Target, a thioredoxin family protein from a Candidatus Helarchaeota archaeon: MVKEFMEAEFKELIEKEPLVLVDYSAVWCGPCKMQHEVLDELEKKLDNVKIITIDIDKNLRMAQELSIHAVPTLQFFKDGKLVVFKTDEGDIDRLVGLRSADILEDLINRLAQQETEESA

Starting minibinder, 89 residues: GEELEEEVLKDIKIFMDRMMYYLKYGDFEDEPEIYESMEKMMKTFEELLKEKGVSEEKAEELKRRMRRMMKEKLEEFRKRMEKKKRKKR

Predicted starting complex, target first:
């Protein structure tokens, strides 16, 4: 079961764990419930990622500092650094909106197998 | 003086702005869906106000303001749905 974290625990976790998937969520967000179910399934299936939920209403200042304005939103942290995806339309550092288990599993497995090398 | 009020009010504003954003841009299919979100928003808002130690009188004022803002978003939603129904026909 994906666990809810607070800001202080969050920062230490990101430094400790090789790959972290963060779900920013709120109880009033319909799609967030479906996203949580997807993440629970992945957590049971996969052992190469730490998955956590951050309730933006319980972590208002943190969410503001990270510019989390929409839910659900997902971010990955690898080796203590925020993952940035390069796309044809520019760089993105988050996935906004509901994402399927298949898409997230593929991303998780690709990120978990990457070595910490900077690519050009 | 008004202690803690400024930081609490800032947190309340962040909370309300995010809820209004979700009501404006959220992908709702019908009125029951948006009403469900609004009901959960009000429950969460009440819990936040209690946690922040907001007085009963101030909490009632803030809840009235929240309800007015939600009513505006509901009216905007109804206009979007009316426009969609006309294009489908």

The site combines the target's loops around Trp28 and Ile68 to Val71 with helical residues including Ile56, Asp57, Leu60, Arg61 and Gln64. The binder meets it with its first two helices. All structures here are computed models, and the binding outcomes are predictions drawn from them, not measurements.

Each round makes one replacement in the template, the best binder so far.

## Round 1: Position 11

Claim: Asp11 to Gln improves on the template. Agree or disagree?

Result: Disagree; predicted binding is far worse. On the first helix, Asp11 rests against target Leu60 and forms a salt bridge with target Arg61. Neutral glutamine keeps only the Leu60 contact, suggesting that the charge matters.

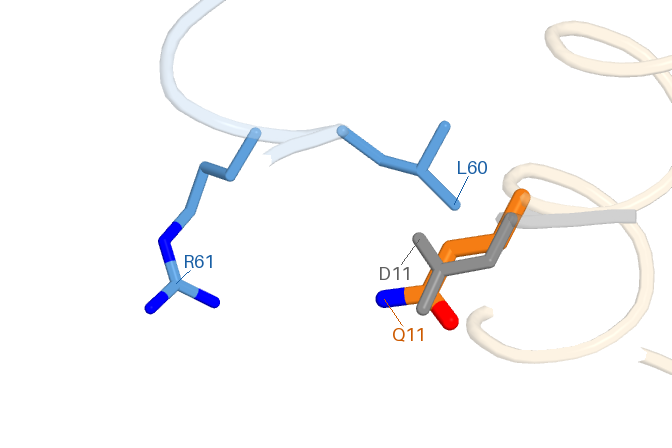
Asp11 to Gln beside target Leu60 and Arg61, with the old side chain gray, the new one orange and target residues blue. Dashes in these pictures mark polar contacts in a single prediction; the description keeps to bonds found in a majority of the models.

## Round 2: Position 11

Should I worry that Asp11 to Pro might wreck binding?

Result: Yes, binding is predicted to worsen sharply. The model finds no reliable placement for the binder. Proline cannot pair with target Arg61, and it may also distort the helix.

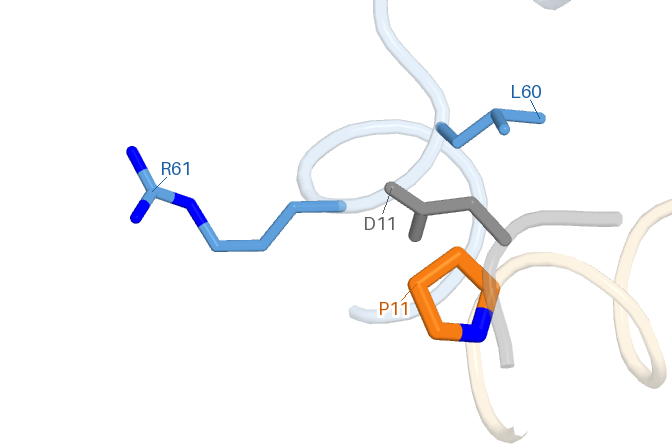
Asp11 to Pro, with target Leu60 and Arg61.

## Round 3: Position 40

Lys40 to Arg: good idea or bad idea?

Result: Bad idea; predicted binding drops. Both side chains reach from the second helix to target Trp28, but binder Tyr22 loses its hydrogen bond to the target's Gly30 backbone. Arginine's broader tip may nudge the fit.

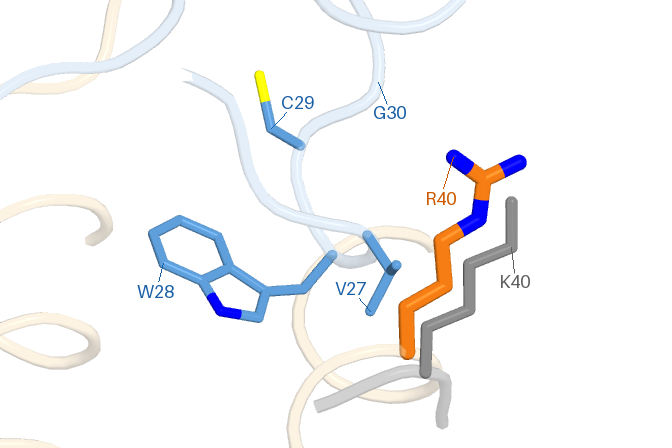
Lys40 to Arg near target Val27 through Gly30.

## Round 4: Position 37

Claim: Ser37 to Asn makes a better binder. Agree or disagree?

Result: Disagree; it is predicted to bind worse. Ser37, on the second helix, hydrogen-bonds to the target's Trp28 backbone, whereas asparagine only grazes Trp28 and Gly30. Binder Tyr21 gains contact with target Ala70, but binder Phe15 leaves Leu60 and Tyr22 loses its Gly30 bond. Asparagine may be too long here.

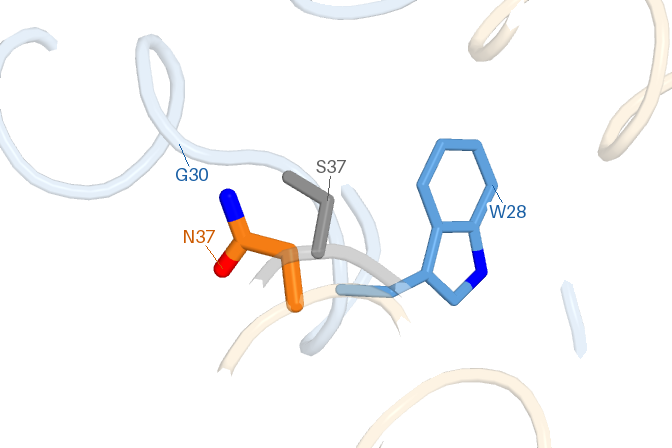
Ser37 to Asn beside target Trp28 and Gly30.

## Round 5: Position 14

I'm worried Ile14 to Ser might hurt binding. Should I be?

Result: Yes, modelled binding weakens. Ile14, on the first helix, lies against target Gln64, which serine hardly reaches. Binder Phe15 also loses target Leu60. The lost packing apparently outweighs a new salt bridge from binder Arg18 to target Asp57 and a contact from binder Tyr21 to target Ala70.

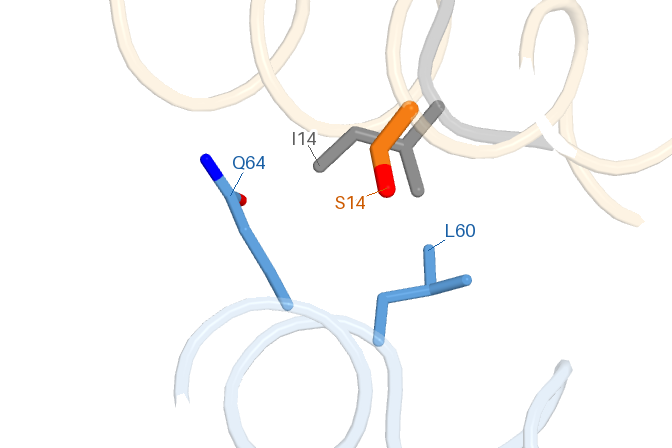
Ile14 to Ser, with target Leu60 and Gln64.

## Round 6: Position 41

Is Met41 to Phe a good or bad idea?

Result: Bad idea; computed affinity falls. This second-helix position still touches target Trp28, but binder Phe15, Met19 and Tyr22 lose their packing against target Leu60, Trp28 and Cys29, respectively. A rigid ring may displace neighbours that flexible methionine accommodates.

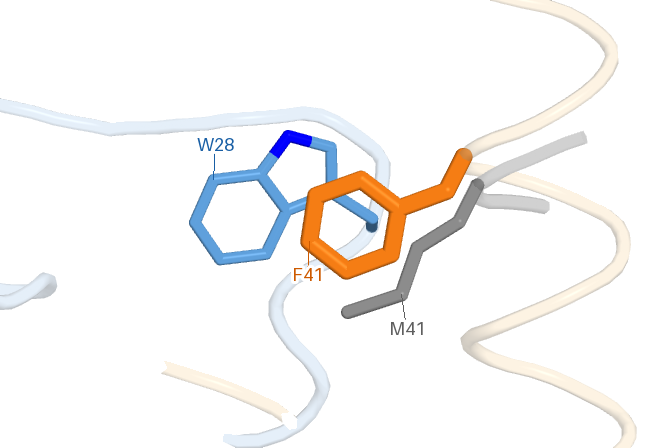
Met41 to Phe beside target Trp28.

## Round 7: Position 37

Claim: Ser37 to Trp beats the template. Agree or disagree?

Result: Disagree; predicted binding is much poorer, and no convincing complex emerges. The bulky indole probably cannot fit where serine bonds to the target's Trp28 backbone.

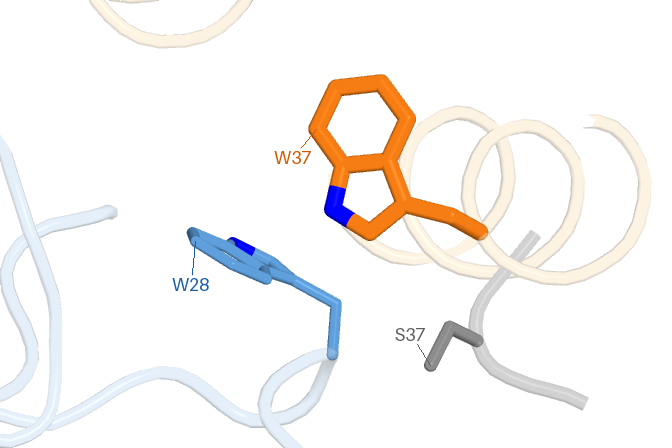
Ser37 to Trp near target Trp28.

## Round 8: Position 7

Is Glu7 to Gln cause for worry?

Result: No, predicted binding is about the same, and the template stays. Glutamine gives up this first-helix salt bridge and merely brushes target Arg61. That bridge appears more dispensable than the one from binder Asp11.

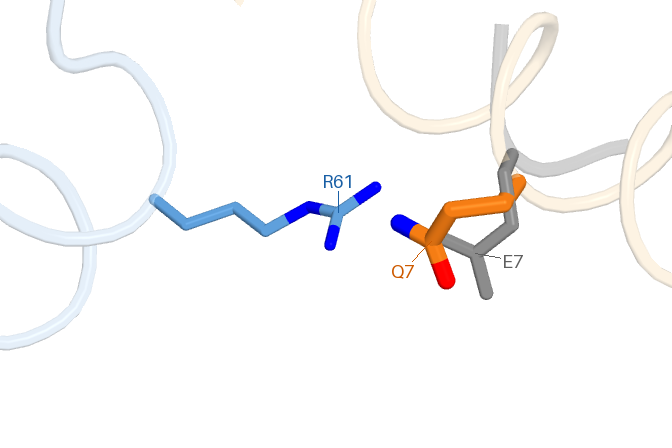
Glu7 to Gln beside target Arg61.

## Round 9: Position 11

Asp11 to Asn: good or bad for binding?

Result: Bad; predicted binding falls steeply, and the binder's placement becomes uncertain. Asparagine nearly matches aspartate in shape, which points to the lost charge opposite target Arg61 as the cause.

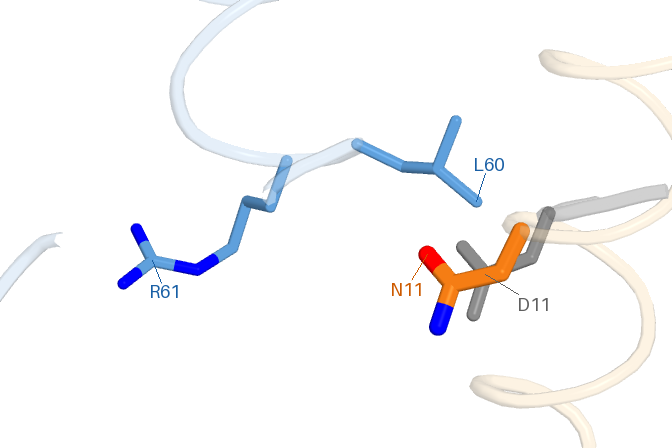
Asp11 to Asn, with target Leu60 and Arg61.

## Round 10: Position 18

Claim: Arg18 to Tyr binds better than the template. Agree or disagree?

Result: Agree; predicted binding improves, and this becomes the template. On the first helix, arginine touches target Ile56 and hydrogen-bonds to the Ile68 backbone. Tyrosine does both and also meets target Trp28, Leu60, Ala63 and His69.

Elsewhere, binder Ile14 reaches target Arg61 and binder Tyr21 reaches Ala70, while binder Met19 loses Trp28. The gain could come from the ring's packing or from removing a positive charge from a largely nonpolar patch.

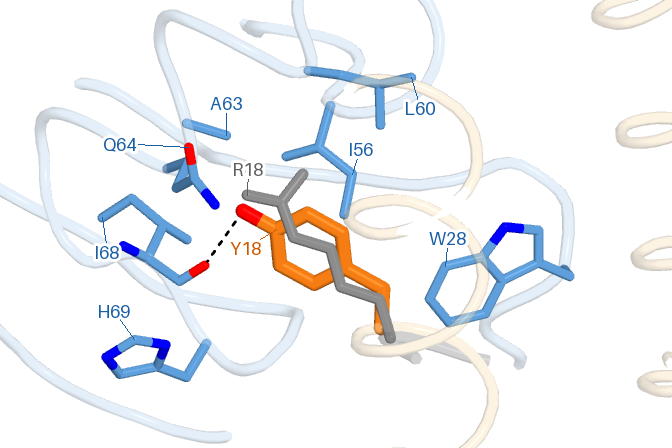
Arg18 to Tyr among target Trp28, Ile56, Leu60, Ala63, Ile68 and His69.

## Round 11: Position 11

With Tyr18 in place, should Asp11 to Gln worry me?

Result: Yes, binding is predicted to be far weaker. The model cannot settle on a bound arrangement, so Tyr18 apparently does not compensate for losing the salt bridge to target Arg61.

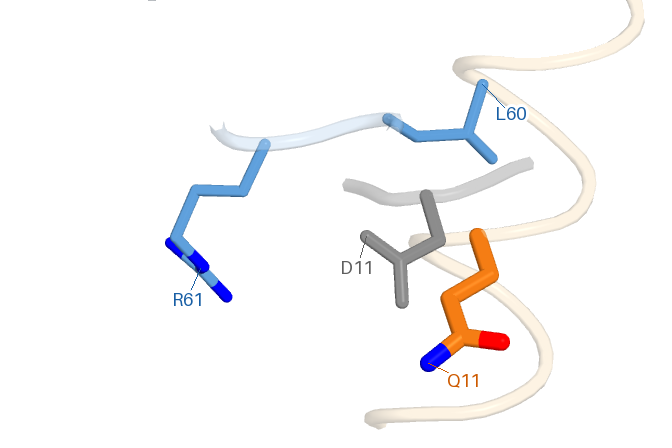
Asp11 to Gln near target Leu60 and Arg61.

## Round 12: Position 15

Phe15 to Leu: good idea or bad idea?

Result: Good idea; predicted affinity rises, and Leu15 joins Tyr18 in the template. This first-helix position keeps target Leu60 and releases Asp57. Binder Tyr18 gains hydrogen bonds to the target's Ala63 and Gln64 backbones, and binder Met19 regains Trp28. The smaller side chain may let the helix seat better.

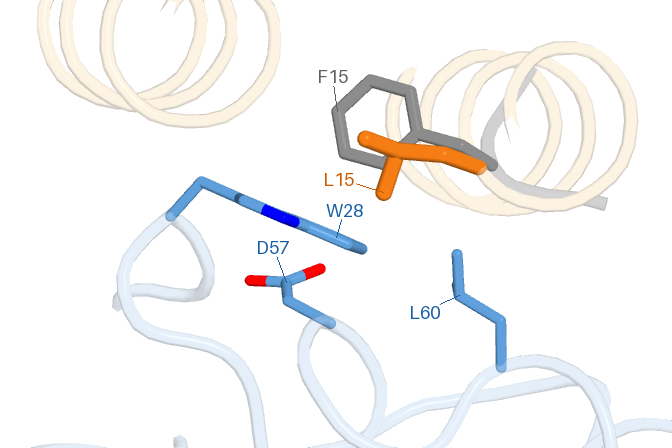
Phe15 to Leu, with target Trp28, Asp57 and Leu60.

## Round 13: Position 77

Claim: Phe77 to Trp strengthens binding. Agree or disagree?

Result: Disagree; the prediction is about equal, so Phe77 stays. Neither ring makes lasting contact with the target from this third-helix position.

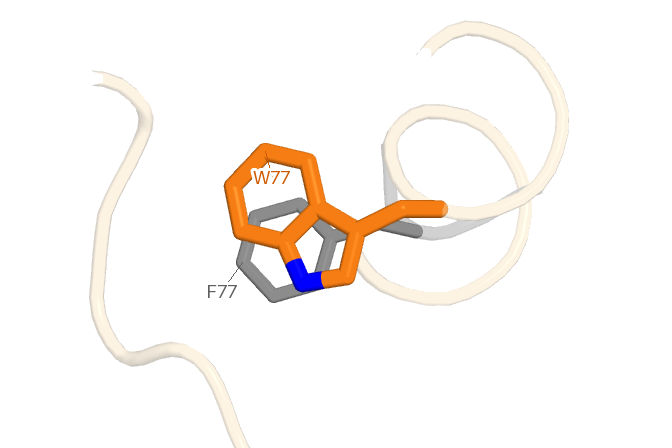
Phe77 to Trp, with no target residue near enough to draw.

## Round 14: Position 37

Should I be concerned about Ser37 to Val?

Result: Yes, binding is expected to weaken. Valine lacks the hydroxyl that bonds to the target's Trp28 backbone and scarcely meets that residue. Binder Tyr18 also loses target Leu60. Staying fairly small seems insufficient without the hydrogen bond.

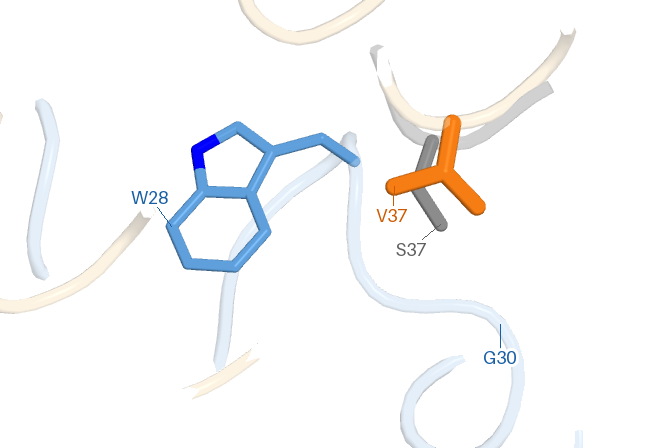
Ser37 to Val beside target Trp28 and Gly30.

## Round 15: Position 18

Is Tyr18 to Ala a good or bad idea?

Result: Neither, really. Predicted binding holds steady, and the template keeps Tyr18. Alanine touches only target Trp28, giving up tyrosine's other packing and its hydrogen bonds, so the contacts do not explain the outcome. Round 10's gain may owe more to removing arginine than to adding a ring, although Leu15 is now present too.

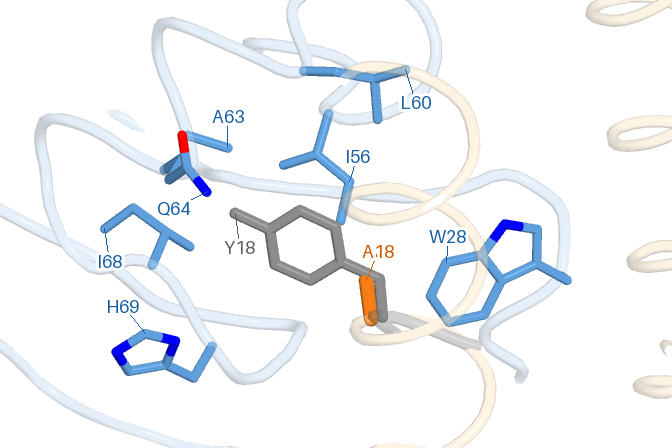
Tyr18 to Ala among target Trp28, Ile56, Leu60, Ala63, Gln64 and Ile68.

## Round 16: Position 41

Claim: Met41 to Leu outperforms the template. Agree or disagree?

Result: Disagree; modelled binding is far worse. Leucine still meets target Trp28, but hydrogen bonds vanish from binder Ser37 to target Trp28 and from binder Tyr18 to target Ala63 and Gln64. As with phenylalanine, a different shape here seems to disturb the wider interface.

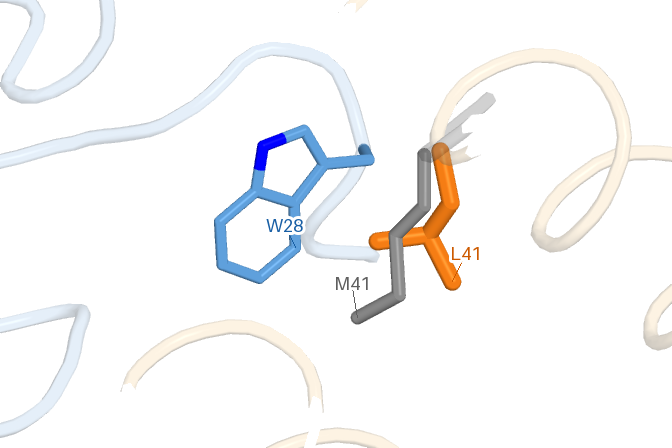
Met41 to Leu beside target Trp28.

## Round 17: Position 22

I'm worried Tyr22 to Leu might wreck binding. Should I be?

Result: Yes, a large loss is predicted. This first-helix position keeps target Trp28 and Cys29 and adds Pro31, but loses its hydrogen bond to the Gly30 backbone. Binder Leu15 shifts from target Leu60 to Trp28, binder Asp11 meets Leu60, and binder Tyr18 loses Ala63. Tyr22's hydroxyl may help hold the helix in register.

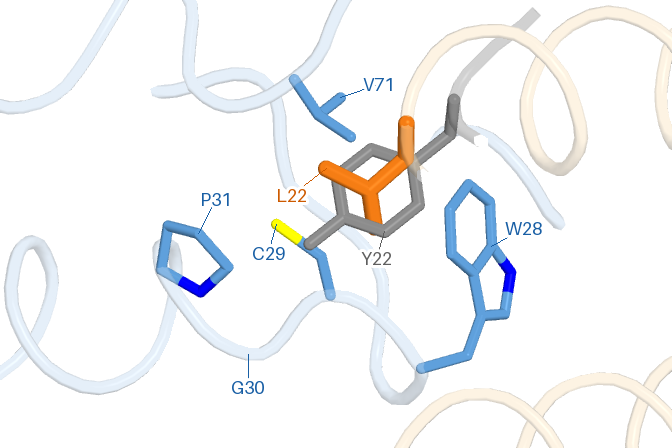
Tyr22 to Leu near target Trp28 through Pro31 and Val71.

## Round 18: Position 11

Asp11 to His: good or bad for binding?

Result: Bad; predicted affinity drops sharply. Histidine trades the salt bridge with target Arg61 for contact with Leu60. Binder Tyr18 loses its bond to target Gln64, and binder Tyr21 leaves target His69. Packing seems a poor substitute for the negative charge.

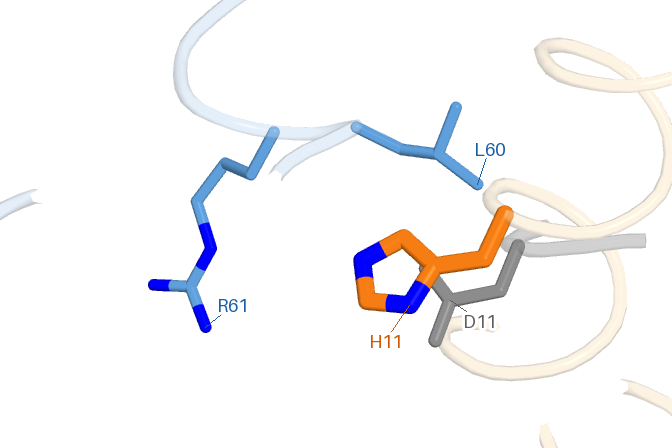
Asp11 to His, with target Leu60 and Arg61.

## What this target wants

The best design carries Arg18 to Tyr and Phe15 to Leu, and is predicted to bind far better than the start.

Final sequence: GEELEEEVLKDIKILMDYMMYYLKYGDFEDEPEIYESMEKMMKTFEELLKEKGVSEEKAEELKRRMRRMMKEKLEEFRKRMEKKKRKKR

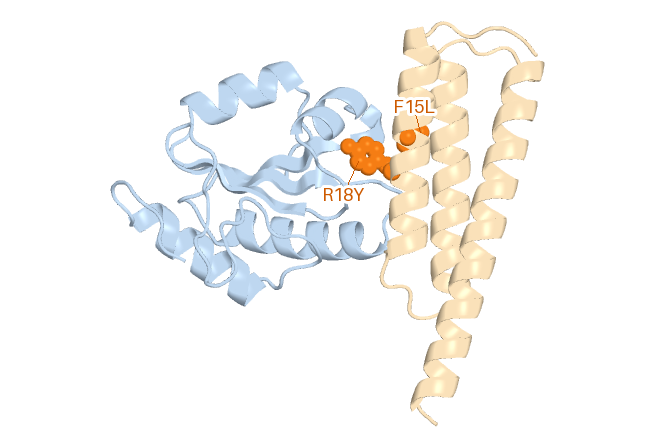
The final complex, with the target pale blue, the binder pale orange and the changed side chains, Leu15 and Tyr18, as orange spheres.

The predictions favor aspartate at binder position 11, opposite target Arg61. Gln, Asn, His and Pro all fare far worse there, whereas binder Glu7 tolerates losing its charge.

Around target Trp28 and Gly30, they favor the binder's Ser37 and Tyr22, whose hydroxyls can reach the target backbone, along with flexible Met41 and lysine over arginine at 40. They argue against larger residues at 37, leucine at 22, and phenylalanine or leucine at 41.

Against target Leu60 and Gln64, they favor nonpolar Ile14 over serine and Leu15 over phenylalanine. At binder position 18, they favor an uncharged side chain: tyrosine beats arginine, yet alanine does about as well as tyrosine, so a residue rich in contacts need not be essential.